# Nanobody mutations against a DUF961 domain-containing protein

The starting design was a nanobody (VHH) set against a DUF961 domain-containing protein from Eubacteriales.

Target: MALKKLNQFNYFDAEGFFSKLKLITVGSTVWKEYGSNVVKGTKLEVVIASDKHRYNSNEGEVVNNMYEKLTVKLPKEMDVPMNVEVKLINPEASIYGEYRNQLSIVAEDVQVVSK

Starting design: EVQLVESGGGLVQAGDSLRLSCTASGRTSDIYIYAWFRQAPGKEREFVSVIRLETGSTDYADSVRGRFSISADSAKNTVYLQMNSLKPEDTAVYYCAVALSPYYKMSGRESQYDHWGQGTQVTVSS

Residues are numbered sequentially along each chain, not by an antibody scheme. The nanobody's CDR3 lay along the target's K76–D79 loop segment, with backbone hydrogen bonds pairing binder Y103 with target D79 and binder K105 with target E77. All structures were modelled and all binding effects predicted from them, not measured. Each design mutated the incumbent, the best design so far.

## 1. S107→L and R109→F

Binder S107 hydrogen-bonded to target E77, while binder R109 formed a salt bridge with E77 and hydrogen-bonded to the target backbone at V39 and K40. With S107→L and R109→F, the binder was expected to bind less tightly. Neither new residue kept a steady contact, and binder Y104 lost target D109. Removing both polar partners of E77 may have been costly.

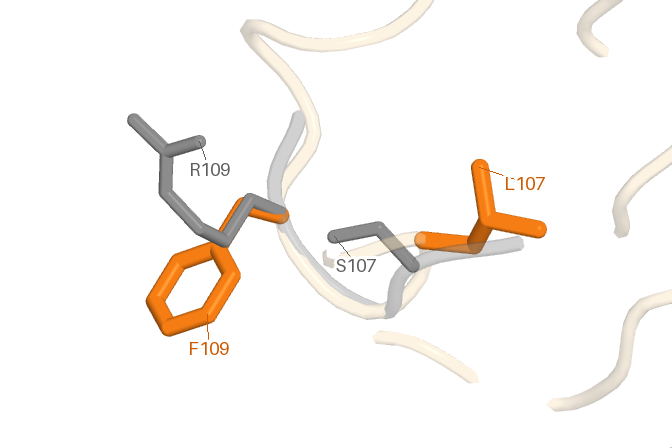
S107→L and R109→F, with the old binder laid onto the new pose; close-ups show old side chains gray, new ones orange and target residues blue, though none is near enough here. Only one of the repeated predictions is pictured each time, with dashes for its possible hydrogen bonds; the text counts only contacts that most of the models share.

## 2. Y104→F and K105→G

Binder Y104 packed against target K76, M78 and D109 and hydrogen-bonded to D109; binder K105 lay along target E77–D79, forming a salt bridge with D79. The doubly mutated binder was predicted to bind far less avidly than the incumbent. No reliable pose emerged. Glycine removes a side chain and loosens the backbone, which, alongside the missing tyrosine hydroxyl, could have undermined the pairing.

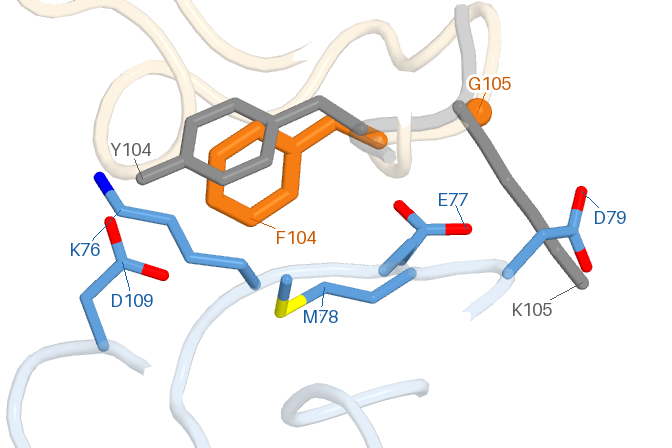
Y104→F and K105→G laid onto the earlier pose, beside target K76–D79 and D109.

## 3. K105→M and Q112→H

Binder K105 supplied the charge opposite target D79, and binder Q112 packed on target E77 and hydrogen-bonded to its backbone. This variant was modelled as by far the weaker binder. Methionine retained the packing and backbone pairing but not the salt bridge; histidine kept glutamine's contacts and added target K76. Binder S107 and S111 lost their hydrogen bonds. Losing a positive charge beside an acidic loop probably contributed.

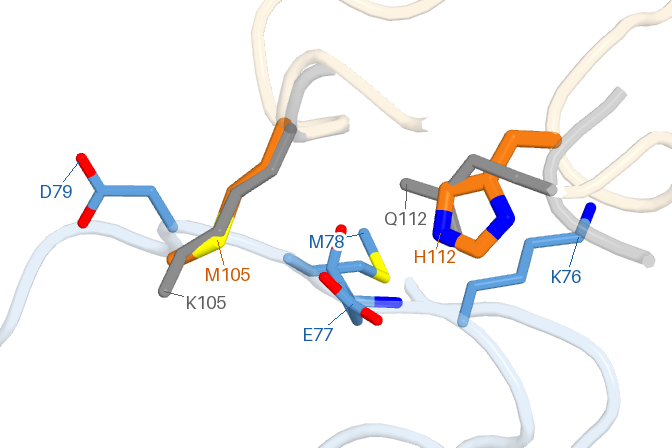
K105→M and Q112→H beside target K76–D79.

## 4. K105→P and S111→T

Binder K105 paired with the backbone of target E77, and the backbone of binder S111 hydrogen-bonded to target K76. The bottom line was far poorer predicted binding. The complex could not be placed with confidence. Proline lacks both lysine's charge and a backbone NH, making it the likelier cause.

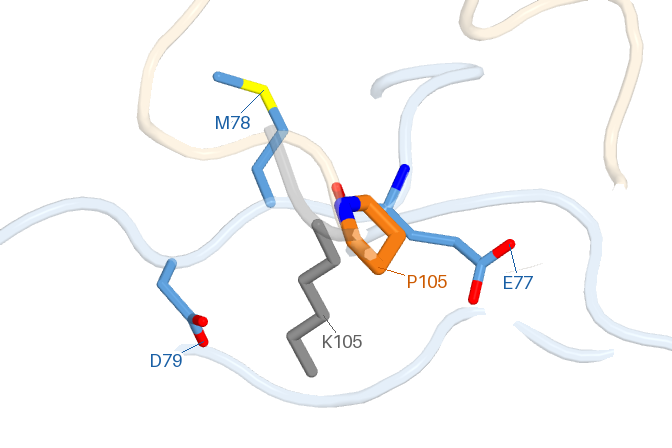
K105→P laid onto the earlier pose, beside target E77–D79.

## 5. Y104→F and S107→N

The hydroxyls of binder Y104 and S107 served target D109 and E77, respectively. With Y104→F and S107→N, the binder was expected to bind less tightly. Phenylalanine preserved the packing and asparagine the bond to E77. However, tyrosine's hydrogen bond and the binder K105 salt bridge disappeared, and a new bond from binder S101 to target D109 apparently did not compensate.

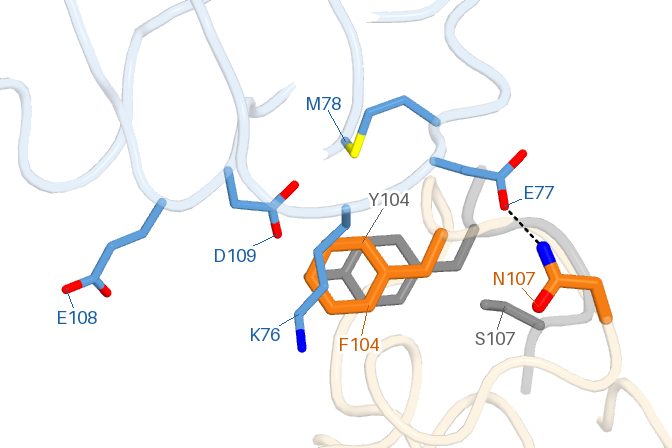
Y104→F and S107→N beside target K76–M78, E108 and D109.

## 6. S107→W and S111→L

Binder S107 and S111 were small residues hydrogen-bonded to target E77 and K76. Carrying tryptophan and leucine there, the binder was predicted to bind much less avidly than the incumbent. No dependable pose was found, perhaps because the bulky side chains crowded CDR3 against the target loop.

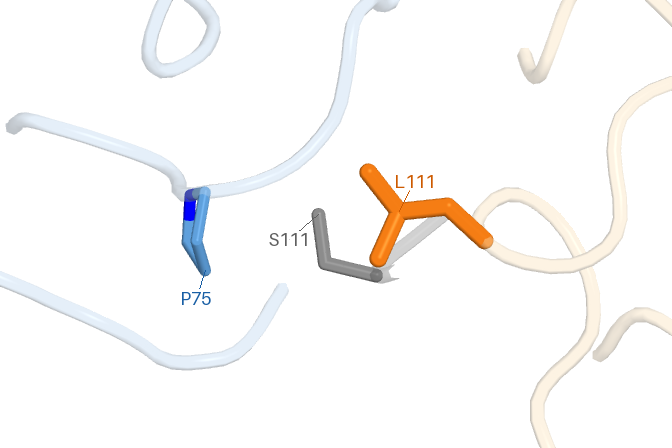
S111→L beside target P75.

## 7. S107→R and S111→T

These mutations replaced the same binder serines, the partners of target E77 and K76. The variant was computed to be a much weaker binder, and its pose was unresolved. Arginine would complement E77 in charge, but may have been too long for the space serine occupied.

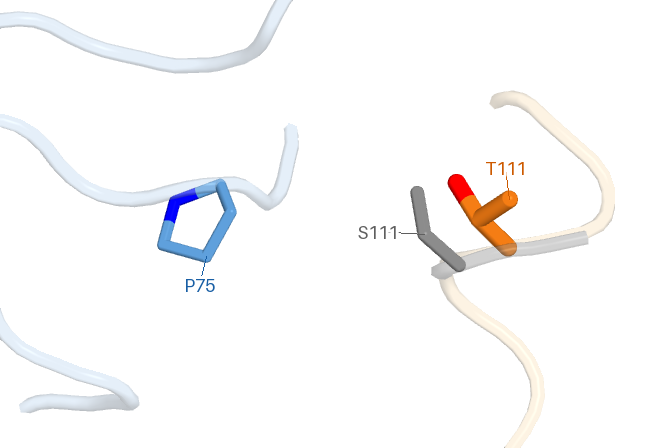
S111→T beside target P75.

## 8. K105→N and R109→K

Binder K105 and R109 formed salt bridges with target D79 and E77. The net result of replacing them was poorer predicted binding. Asparagine kept the backbone pairing but lost D79, while the new lysine only hydrogen-bonded to the backbone of target V39. Both salt bridges went together, so their separate costs remained unknown.

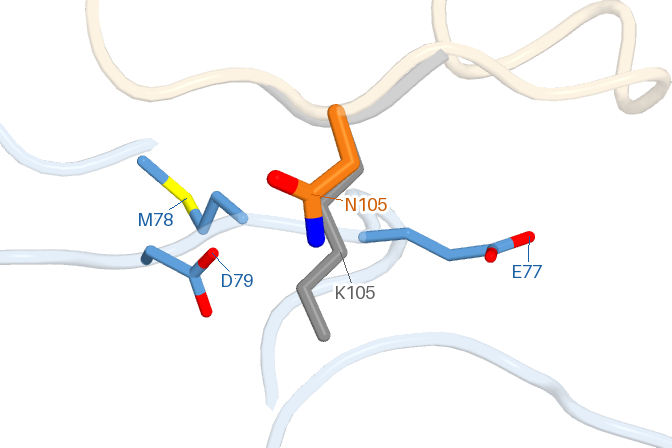
K105→N beside target E77–D79.

## 9. Y103→L and Y104→S

Binder Y103 packed on target P81 and V112, and binder Y104 on target K76, M78 and D109. With Y103→L and Y104→S, the binder was expected to bind far less tightly. Leucine kept the backbone pairing but traded target P81 for V110, and serine merely grazed target E77 and M78. The smaller side chains probably could not cover the surface the rings had buried.

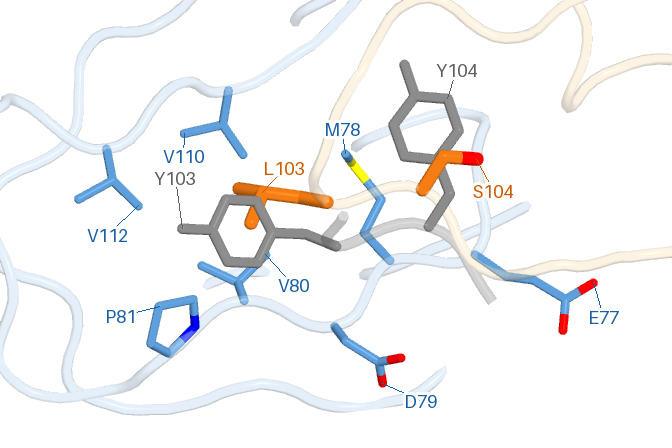
Y103→L and Y104→S beside target E77–P81, V110 and V112.

## 10. S111→T and Q112→N

Binder S111 engaged target K76 through its backbone, and binder Q112 contacted target E77. The binder with S111→T and Q112→N was predicted to bind more avidly and became the incumbent. Threonine added a hydrogen bond to the backbone of target P75; asparagine kept glutamine's contacts and also packed on K76. These gains apparently outweighed the loss of binder R109's salt bridge. Threonine's tolerance here suggested that its partner mutations had driven the losses in designs 4 and 7.

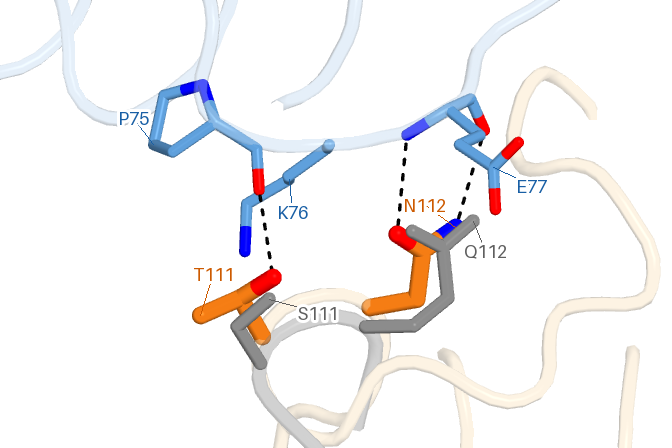
S111→T and Q112→N beside target P75–E77.

## 11. M106→P and N112→Q

Binder M106 had no steady target contact, whereas binder N112 touched target K76 and E77. Built from design 10, this variant was modelled as the weaker binder. Proline made no stable contact either, glutamine lost the packing on K76, and binder R109 stopped packing on target V39 and E77. Proline may have constrained the backbone next to binder K105.

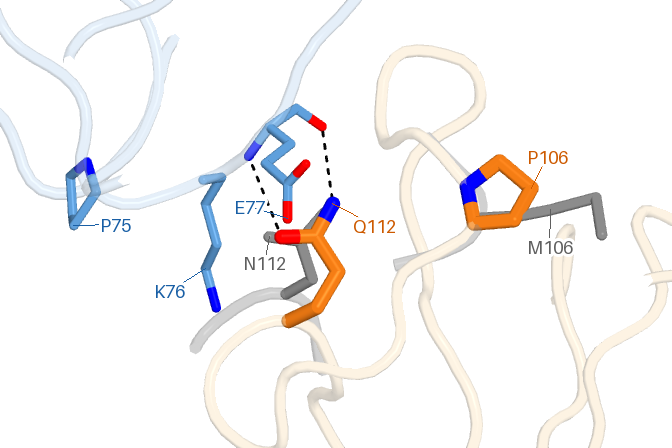
M106→P and N112→Q beside target P75–E77.

## 12. T55→S and R109→L

Binder T55, in CDR2, had no lasting target contact; binder R109 touched target V39, K40 and E77. The bottom line was improved predicted binding, and this design became the incumbent. S55 likewise made no steady contact. Leucine gave up V39 and K40 and packed only on E77, where binder S107 gained packing and binder N112 lost it. Arginine was thus dispensable in this background, although the contacts did not explain the gain.

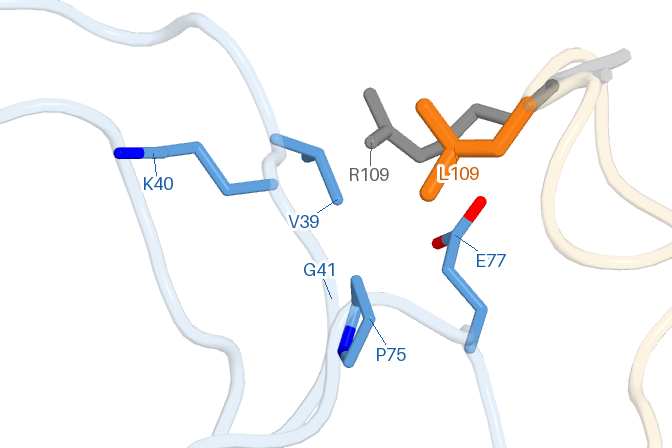
R109→L beside target V39–G41, P75 and E77.

## 13. G108→R and N112→Q

Binder G108 only brushed target E77, while binder N112 packed on target K76 and hydrogen-bonded to the E77 backbone. With G108→R and N112→Q, the binder was expected to bind less tightly than design 12. Arginine formed no salt bridge, glutamine added packing on E77, and binder T111 gained packing on target P75. The contacts did not account for the decline; the loop may have needed glycine's flexibility.

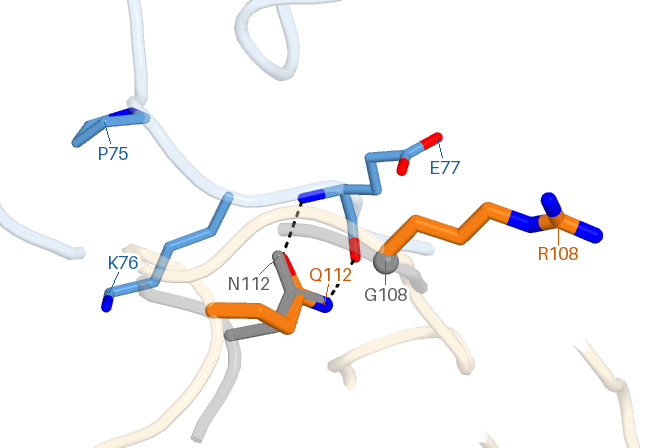
G108→R and N112→Q beside target P75–E77.

## 14. A99→G and N112→Q

Binder A99 had no steady target contact, and binder N112 engaged target K76 and E77. The binder with A99→G and N112→Q was predicted to bind more avidly than design 12, and replaced it as incumbent. Glutamine added a backbone hydrogen bond to K76, binder D114 formed a salt bridge with K76, and binder Y103 and T111 gained packing on target D79 and P75. Since N112→Q had also accompanied losses, G99 may have let CDR3 settle, despite making no steady contact itself.

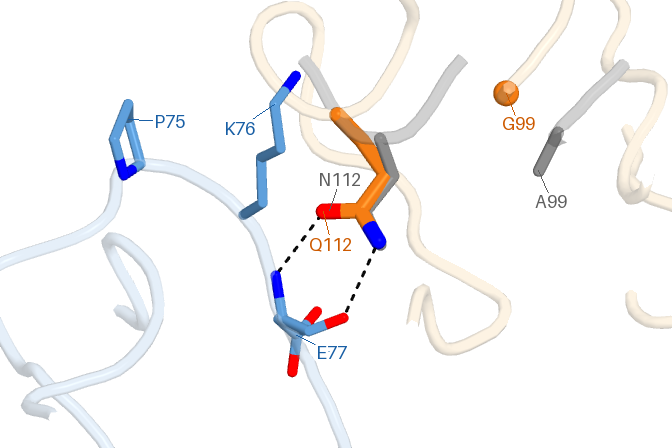
A99→G and N112→Q beside target P75–E77.

## 15. Y103→L and Y113→H

Binder Y103 packed on target D79, P81 and V112, while binder Y113 lightly touched target K76. Built from design 14, this variant was computed to be a far weaker binder and was not kept. Leucine again lost P81, packing on target M78, V110 and V112. Histidine made no steady contact, and binder Q112 lost its backbone bond to K76. As in design 9, leucine seemed a poor substitute for the ring, though neither design isolated it.

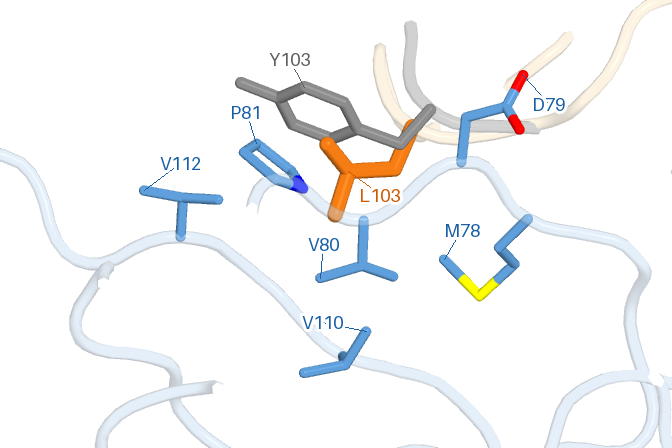
Y103→L beside target M78–P81, V110 and V112.

## What the predictions favored

Design 14 was the best overall, with a confidently modelled interface and far better predicted binding than the start. It carried T55→S, A99→G, R109→L and S111→T, with binder position 112 back at glutamine.

Final design: EVQLVESGGGLVQAGDSLRLSCTASGRTSDIYIYAWFRQAPGKEREFVSVIRLESGSTDYADSVRGRFSISADSAKNTVYLQMNSLKPEDTAVYYCAVGLSPYYKMSGLETQYDHWGQGTQVTVSS

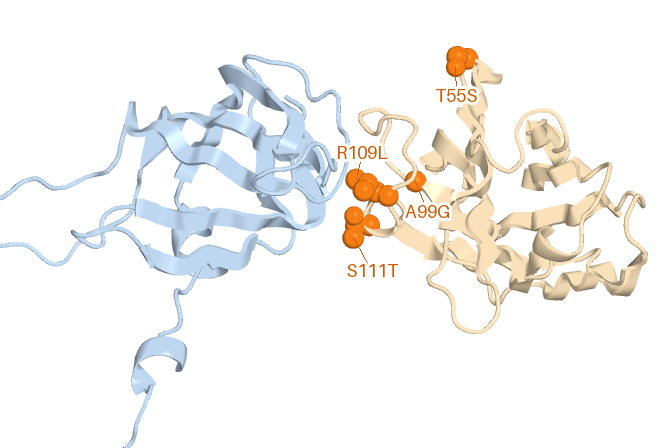
The final complex, with the target pale blue, the binder pale orange and side chains differing from the start as orange spheres.

The predictions favored a CDR3 paired backbone to backbone with target E77 and D79. In the binder, they favored tyrosine at 103 against target P81 and V112, tyrosine at 104 against target K76, M78 and D109, lysine at 105 opposite target D79, and a small polar residue at 107 for target E77. Binder T111, an amide at 112 and D114 suited target P75–E77, although D114 also lay near the like-charged target D109. Leucine sufficed at binder 109, and glycine at 99 accompanied a gain.

The predictions argued against replacing binder Y103, Y104 or K105, adding bulk at 107 or 108, and placing proline at 105 or 106. Because mutations always came in pairs, these preferences for individual positions remained inferences.